The target is a DUF5698 domain-containing protein from Actinomycetota.

Target sequence: MFDPAIADAALADATDLWQLLWPAVAIALLRIGDVSLNVFKTVFVVQQRRWLAATTSGLEAGTWLAAAGIVFADMTPLRTAGFVVGVAAGTFVGVQLTGRLRLGMATVRVYADATRCDEVGRPLDLGHGIARAIHAAGFGATVFRGTGYKGDVDMVLATVRRRDADRVLAIARAVDEQSFAAIDNAVHPAPVPGVTPAGRV

Starting binder sequence: SIYYDDLSDEEKETAKESEERIKELHEELKDKLDKGKVYVKFIDDDLVFFDLPLDDGVYDIHYNKKTDDVDYWVFKR

Co-folded model of the target and the binder:
Amino acid sequence: MFDPAIADAALADATDLWQLLWPAVAIALLRIGDVSLNVFKTVFVVQQRRWLAATTSGLEAGTWLAAAGIVFADMTPLRTAGFVVGVAAGTFVGVQLTGRLRLGMATVRVYADATRCDEVGRPLDLGHGIARAIHAAGFGATVFRGTGYKGDVDMVLATVRRRDADRVLAIARAVDEQSFAAIDNAVHPAPVPGVTPAGRV
Amino acid sequence: SIYYDDLSDEEKETAKESEERIKELHEELKDKLDKGKVYVKFIDDDLVFFDLPLDDGVYDIHYNKKTDDVDYWVFKR
Repeated sequence: MFDPAIADAALADATDLWQLLWPAVAIALLRIGDVSLNVFKTVFVVQQRRWLAATTSGLEAGTWLAAAGIVFADMTPLRTAGFVVGVAAGTFVGVQLTGRLRLGMATVRVYADATRCDEVGRPLDLGHGIARAIHAAGFGATVFRGTGYKGDVDMVLATVRRRDADRVLAIARAVDEQSFAAIDNAVHPAPVPGVTPAGRV
Repeated sequence: SIYYDDLSDEEKETAKESEERIKELHEELKDKLDKGKVYVKFIDDDLVFFDLPLDDGVYDIHYNKKTDDVDYWVFKR
């Protein structure tokens, strides 16, 4: 059933299709890149990093001009469609990327009884012990003191990648078996003392 | 608005029942729960944890559905 003439015709059709499609594909990829750079620019602006924000904005503008230049060099319906589709795709990718970054982080809260003392009457200070152990493993942690109906508590807050959350939990339990911990995966996290949602780098 | 959007309908109902039960068990918390909006931090078969941000601090409320035990802490500003 193999026929060289049929194979050659099929190859010519594929080559013709690629010649028609490659500018639209290039435009779409450039627009995806442009929107992705916009996401990084927004992060750098929030972080007040003026040099990185300015550089990212310049790259964004350059990427946009490249895509627009391809469209305006020969404005075919296909190239125009590539530009429009690229904007839509870039926005979709940007939303998915933003969501993935937020979903890829977890907040581990560990509660340790702050009233416990050793046999001599000195505070065990298990909350800070947990924080030190988390720091030793290479993660950031902050201790907050809470006043409670049944006594004071130390809350140790660590924001880590989701893959590391179980490890942080295990570290905390090794220091204080009686500690309680929760992993907060919410896209819109509940208010906590001294923590700014979603803006930390 | 309310942090319940990430919960299933069953979990939302459980959280509402737990909040009402806490109000019945603790008069002091009832007044505070009436003043603000709660956020569910954690929910499973036994436990419901709430955050309640108010002007004087964030109330972290832990409720055990099986024992009706309520603990809370205030993290002040």

Nothing here was measured in a lab: the structures were predicted, and each effect was judged from the computed interface.

## Variant 1: F49V, D60E, D69L

Mutating the binder with F49V in strand 2, D60E in strand 3 and D69L in strand 4 gave a predicted loss. Neither the starting binder nor the variant could be placed reliably on the target, so contacts offered no explanation.

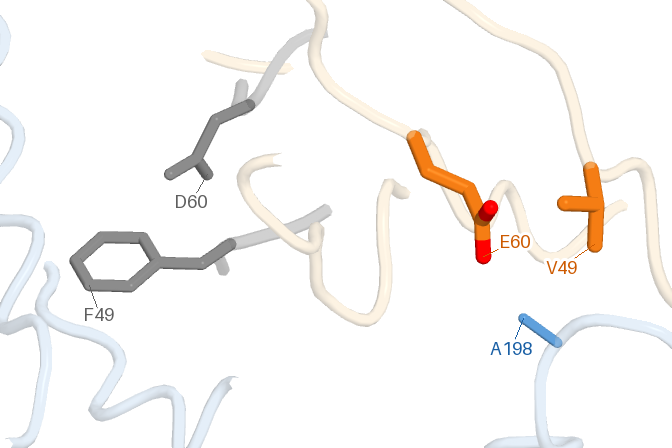
D60E and F49V near target A198, with the old binder laid onto the new pose (old side chains gray, new ones orange, target residues blue). Throughout, dashed lines are the polar contacts of just the one model drawn; some don't hold up in repeat predictions, and the text doesn't count them.

## Variant 2: W73N

With W73N in strand 4 of the starting binder, predicted binding was weaker. A large aromatic side chain became a small polar one, but without a trustworthy pose the loss could not be traced to any contact.

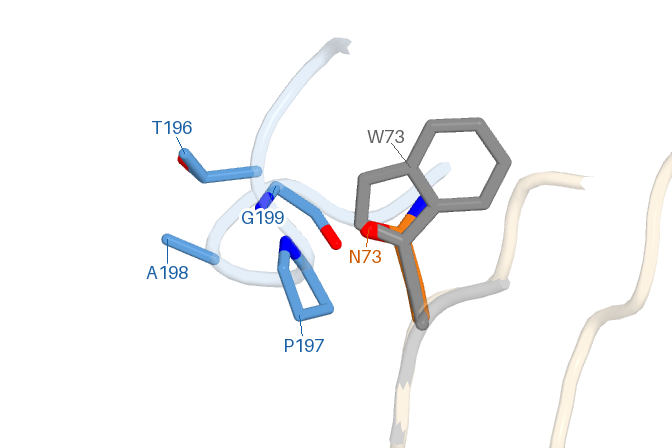
W73N near target T196, P197, A198 and G199, with the old binder laid onto the new pose.

## Variant 3: K41Y, D71Y, W73I

K41Y in strand 1, together with D71Y and W73I in strand 4, made a poorer predicted binder than the start. Tyrosines replaced charged residues and isoleucine replaced the tryptophan, and the binding mode remained uncertain.

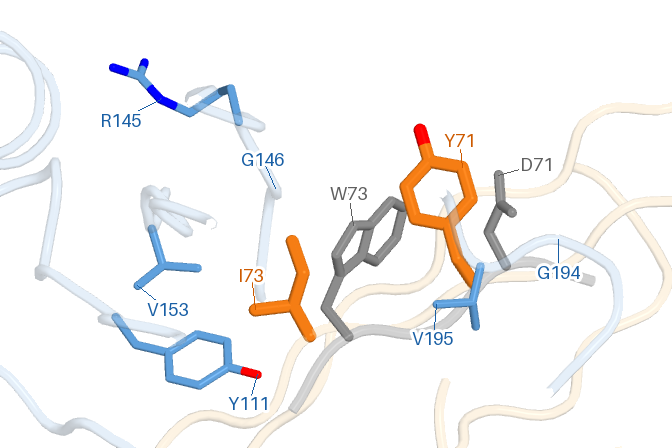
W73I and D71Y near target Y111, R145 and V153, with the old binder laid onto the new pose.

## Variant 4: Y3F, L47V, F75H

The combination of Y3F in a loop, L47V in strand 2 and F75H in strand 4 was predicted to impair binding. Again there was no dependable pose to interpret, and the starting binder remained the parent sequence.

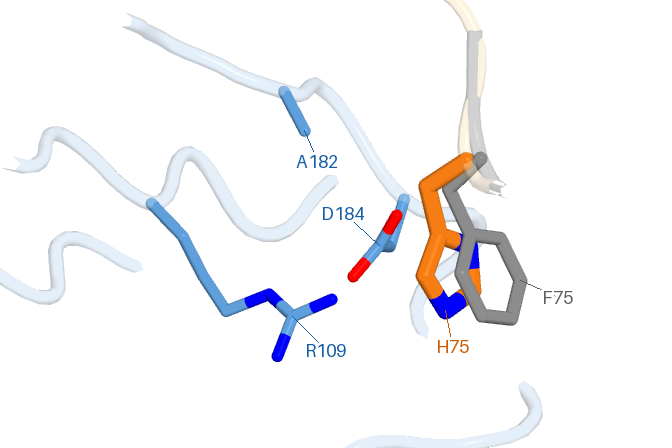
F75H near target R109, A182 and D184, with the old binder laid onto the new pose.

## Variant 5: S18Y

S18Y, in helix 1, produced a large predicted gain. The binder now had a defined pose, with its strands against the target, yet its Y18 made no consistent target contact. The larger aromatic side chain may have helped organize the binder's own fold, though the contacts could not establish that. S18Y was carried forward in the parent sequence.

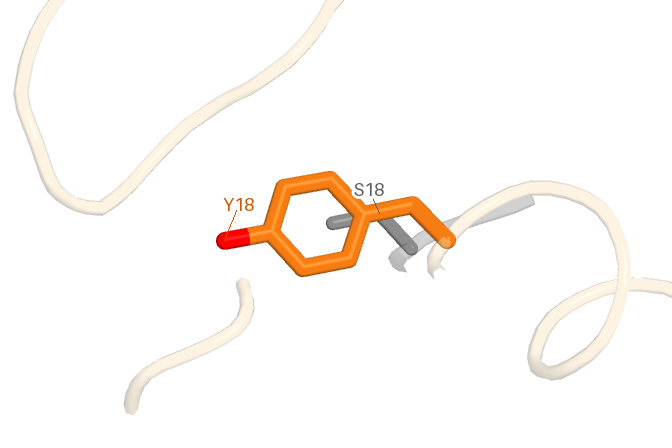
S18Y, with no target residue close enough to be drawn.

## Variant 6: V58A, H62V, R77F

V58A and H62V in strand 3, plus R77F at the C-terminus, left predicted binding about the same. Binder position 58 lost its light contact with target V192 and P193. Position 62 stayed against target F180 but gave up its hydrogen bond and packing with Y111.

Meanwhile the pose shifted. Where binder R77 had only grazed target P193 and G194, F77 lay against F144, V192 and P193, and binder F75 reached target Y111. The new nonpolar contacts may have offset the losses. The parent sequence was kept.

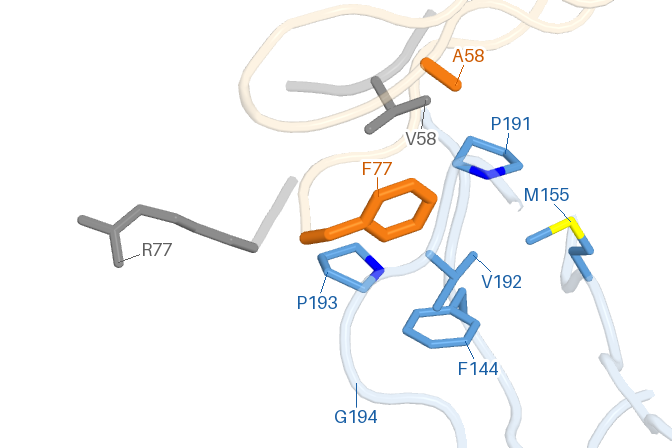
R77F and V58A with target F144, M155, V192 and P193.

## Variant 7: Y39M, F49W, V74N

Y39M, F49W and V74N, in strands 1, 2 and 4, made predicted binding much weaker, and no reliable pose remained. In the parent sequence, Y39 rested on target P197, F49 lay against target R109, Y111, F180 and A182, and V74 hydrogen-bonded to target T147, backbone to backbone. Tryptophan may have crowded its site, or asparagine, a poorer strand former than valine, may have loosened the backbone pairing.

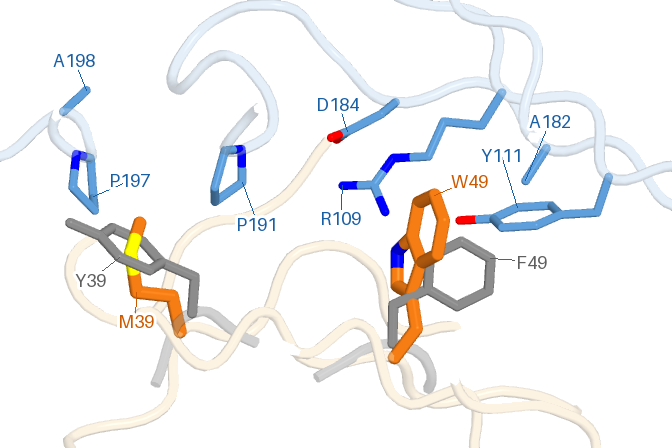
F49W and Y39M laid onto the earlier pose, with target R109, Y111, A182 and P197.

## Variant 8: F75M

On its own, F75M in strand 4 caused a large predicted loss. Binder F75 had covered a target strand surface formed by F144, R145, G146, V153 and M155, and with methionine the binder could no longer be placed with confidence. Since methionine is also hydrophobic, the site probably depended on the flat, rigid shape of the ring.

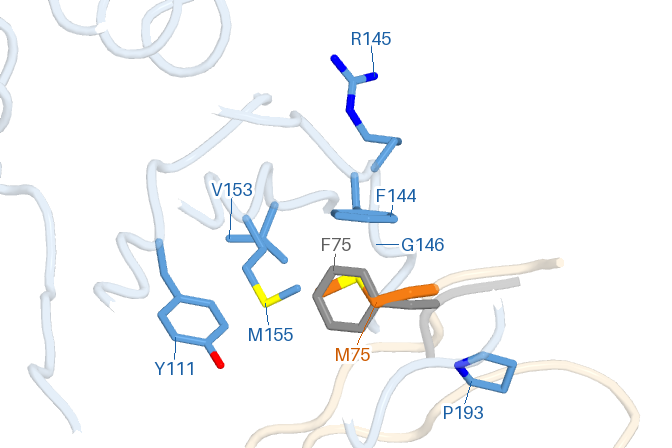
F75M with target F144, R145, G146, V153 and M155.

## Variant 9: Y39F, D51A, D69L

Y39F, D51A and D69L, in strands 1, 2 and 4, gave a far poorer predicted binder with no dependable pose. Binder D51 had formed a salt bridge with target R109 and touched P191, while binder D69 had paired with target K150. Nonpolar replacements could not make those charge pairs, and binder Y39, beside target P197, also lost its hydroxyl. The variant did not reveal which change mattered.

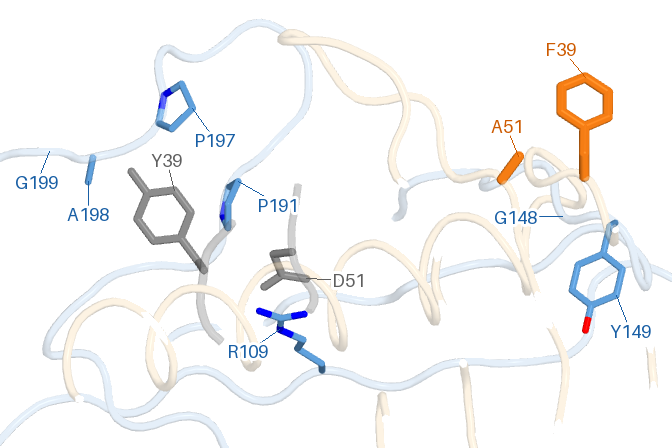
Y39F and D51A laid onto the earlier pose, with target R109, P191 and P197.

## Variant 10: D60E, K76I, R77Q

D60E in strand 3, K76I in strand 4 and terminal R77Q were predicted to impair binding severely, leaving the pose uncertain. Binder K76 and R77 had only brushed the target loop around P193. Binder D60, by contrast, had formed a salt bridge with target R109 and both hydrogen-bonded to and packed against Y111. Glutamate keeps the charge but reaches farther, so it may have spoiled that geometry, although D60E was not tested alone.

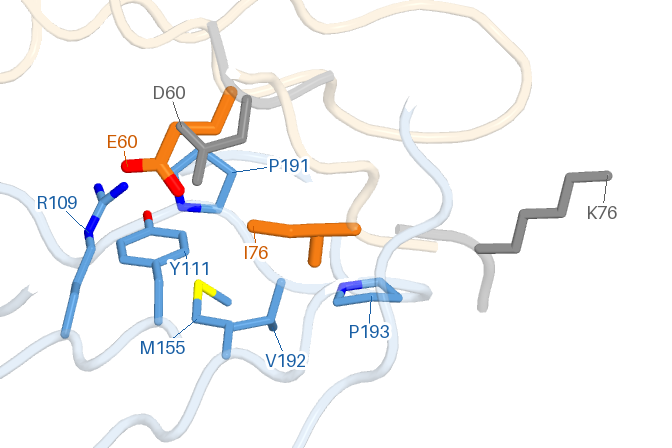
D60E and K76I laid onto the earlier pose, with target R109, Y111 and P193.

## Variant 11: T14D, D51M, R77N

T14D in helix 1, D51M in strand 2 and terminal R77N made predicted binding stronger. Binder position 51 gave up its salt bridge with target R109, and the methionine lay against A190 as well as P191. Binder Y39 and P53 also gained contact with target P191. Where binder R77 had made only glancing contact, N77 packed against target G194 and hydrogen-bonded to its backbone. Binder position 14 had no lasting target contact before or after.

Better packing along this proline-rich target loop plausibly outweighed the lost charge pair. All three mutations entered the parent sequence.

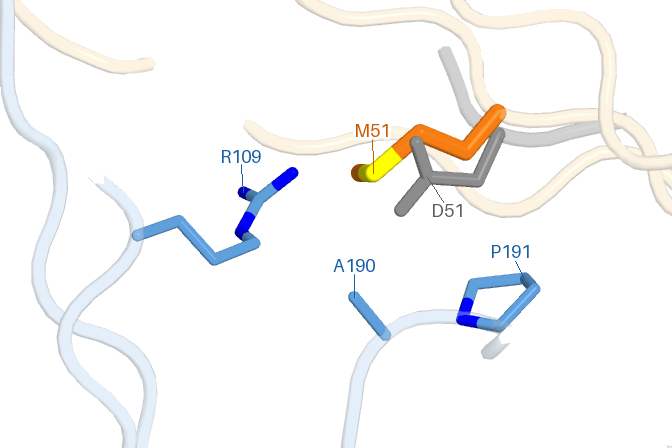
D51M with target R109, A190 and P191.

## Variant 12: Y39F, F75L, K76R

Y39F in strand 1, with F75L and K76R in strand 4, led to a large predicted loss and an unreliable pose. Binder Y39 had been lying along target H188 to P191 and hydrogen-bonding to the H188 backbone, which a phenylalanine side chain cannot do. F75L removed the ring from the target patch around F144 and M155, as F75M had. Either seemed a likelier cause than the conservative change at binder K76, which had scarcely reached target P193.

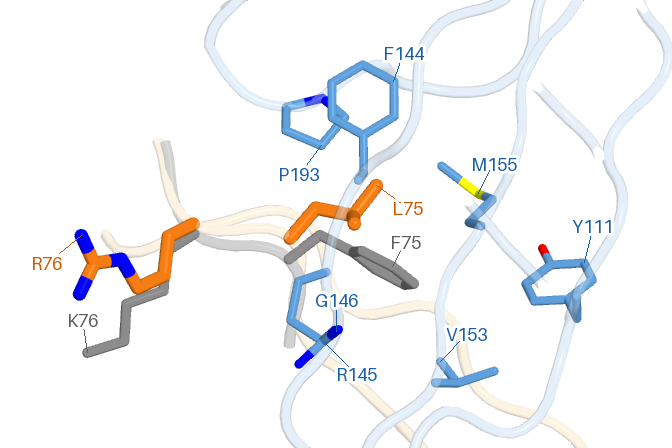
F75L and K76R laid onto the earlier pose, with target F144, V153, M155 and P193.

## Variant 13: D6T, K41P, V70W

With D6T in a loop, K41P in strand 1 and V70W in strand 4, predicted binding was far weaker. Binder position 6 moved from grazing target H188 to packing against A186 and V187. Position 41 traded a light touch on target D184 for a backbone hydrogen bond with N185, and the backbone bond at position 70 switched from target Y149 to K150.

Binder F42 gained contact with target A182, but binder H26, Y39 and D71 lost their respective interactions with target Y149, P189 and K150. Proline lacks a backbone NH and may have distorted strand 1, though the bulky tryptophan could also have contributed.

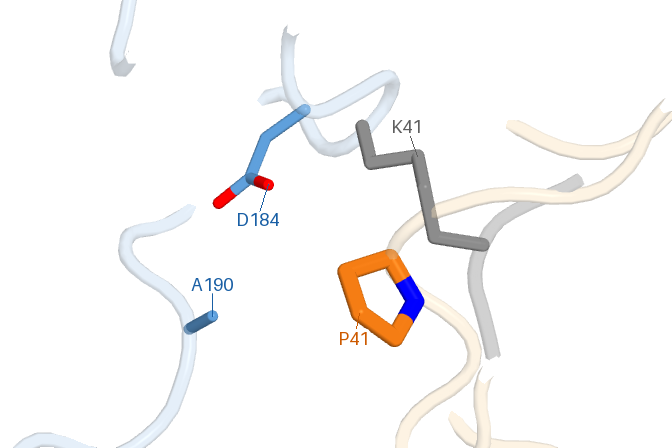
K41P near target D184 and A190, with the old binder laid onto the new pose.

## Variant 14: F49E, P53A, H62F

F49E and P53A in strand 2, along with H62F in strand 3, were predicted to improve binding. Binder F49 had packed against target Y111 and F180, whereas E49 formed a salt bridge with R109 and a hydrogen bond to Y111. Binder F62 covered both target rings, where histidine had touched only Y111. Position 62 thus appeared to take over the aromatic packing while position 49 answered the target's positive charge.

Binder position 53 left target P191 to contact T196 and form a backbone hydrogen bond with G199. Binder Y39 gained a hydrogen bond to target D184, and binder K41 a salt bridge to D184 and a hydrogen bond to the target's I183 backbone, although binder D71 lost its salt bridge with target K150. The mutations' shares could not be separated, and all three joined the parent sequence.

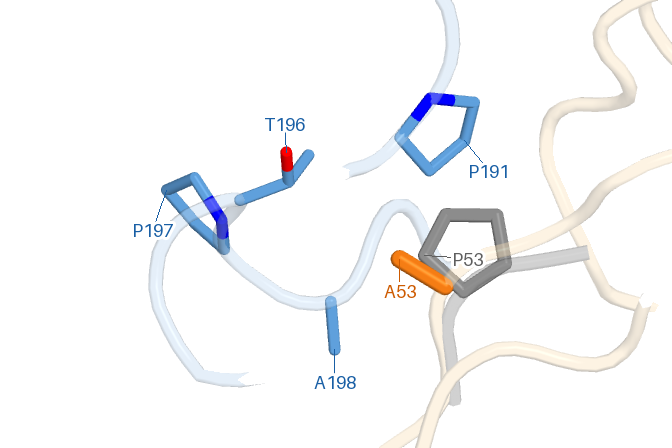
P53A with target P191, T196, P197 and A198.

## Variant 15: F75I

The single strand 4 mutation F75I yielded a much poorer predicted binder. Isoleucine still touched target F144, M155 and P193, but no longer R145, G146 or V153. Elsewhere, binder I2 and A53 came off target V201 and T196, and binder E49 lost its hydrogen bond to target Y111. A shorter, branched side chain apparently could not span the patch, which may have unsettled the wider interface.

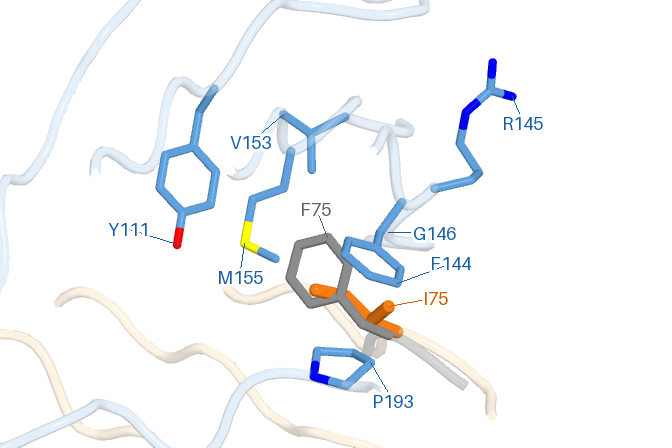
F75I with target F144, R145, G146, V153, M155 and P193.

## Variant 16: K41R, D71E, Y72R

K41R in strand 1, combined with D71E and Y72R in strand 4, weakened predicted binding greatly and left no trustworthy pose. Binder K41 had engaged target I183 and D184, binder Y72 had rested on target Y149, and binder D71 had only skimmed Y149 and K150. Arginine may have fitted the lysine's site poorly despite its matching charge, or been a poor substitute for the aromatic ring at position 72.

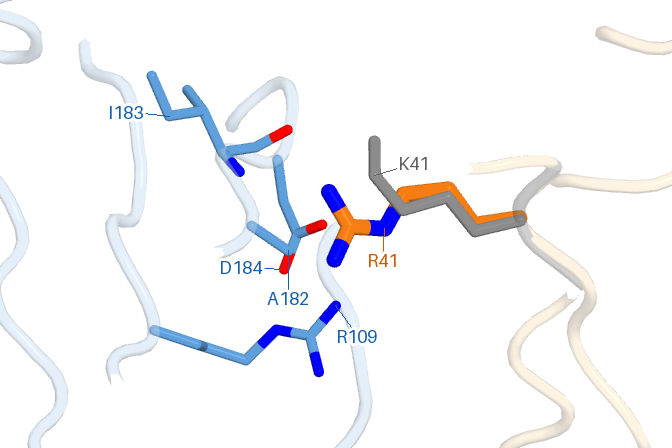
K41R laid onto the earlier pose, with target R109, A182, I183 and D184.

## Variant 17: L47I, L52N, F75T

L47I and L52N in strand 2, with F75T in strand 4, resulted in a large predicted loss. Binder position 47 came away from target F180, position 52 lost its faint contact with target P191, and T75 retained only target F144. The pose shifted, bringing binder W73 onto target Y111, while binder I2, H26 and I43 lost interactions with target V201, Y149 and F180, respectively. Losing the ring at position 75 was a likely contributor, given F75M and F75I.

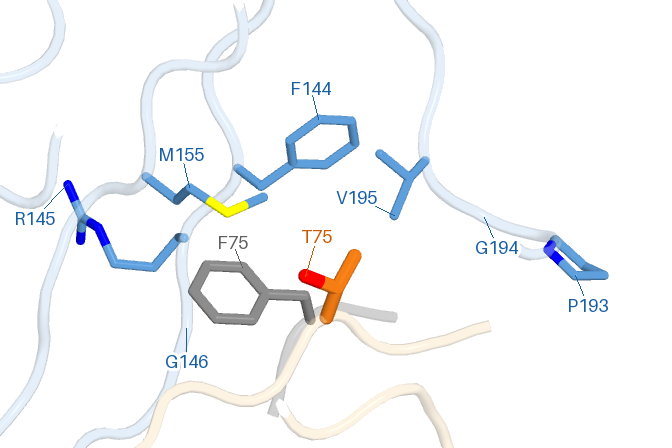
F75T with target F144, R145, G146, M155 and P193.

## The best design and what the predictions favored

Variant 14 was the best overall, carrying T14D, S18Y, F49E, D51M, P53A, H62F and R77N. It was a far better predicted binder than the start, with a confidently modelled interface.

Final binder sequence: SIYYDDLSDEEKEDAKEYEERIKELHEELKDKLDKGKVYVKFIDDDLVEFMLALDDGVYDIFYNKKTDDVDYWVFKN

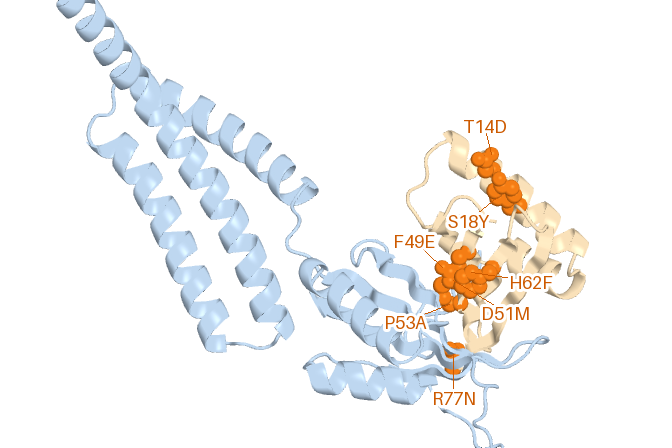
The final complex, with the target pale blue, the binder pale orange and the side chains that differ from the start as orange spheres.

The clearest predicted preferences were for phenylalanine at binder position 75, spread over the target patch around F144, V153 and M155, and for tyrosine over serine at binder position 18, which probably acted indirectly. Along binder strand 4, V74 paired with the backbone of target T147, Y72 and W73 laid aromatic rings on the target around Y149 and G148, and acidic D69 met target K150.

The remaining preferences rested on combined mutations. Facing target R109, Y111 and F180, the predictions favored acids at binder positions 49 and 60 beside an aromatic ring at 62, with nonpolar I43 and L47 alongside. They favored binder Y39 and K41 as polar partners for target D184. Along the target loop from A190 to G199, they favored nonpolar side chains at binder positions 51 and 53 and a short hydrogen-bonding one at 77.

The predictions argued most directly against a non-aromatic residue at binder position 75. They also suggested avoiding proline in strand 1 and treating Y39F, K41R and D60E with caution, since these seemingly conservative mutations appeared only in poorer predicted binders.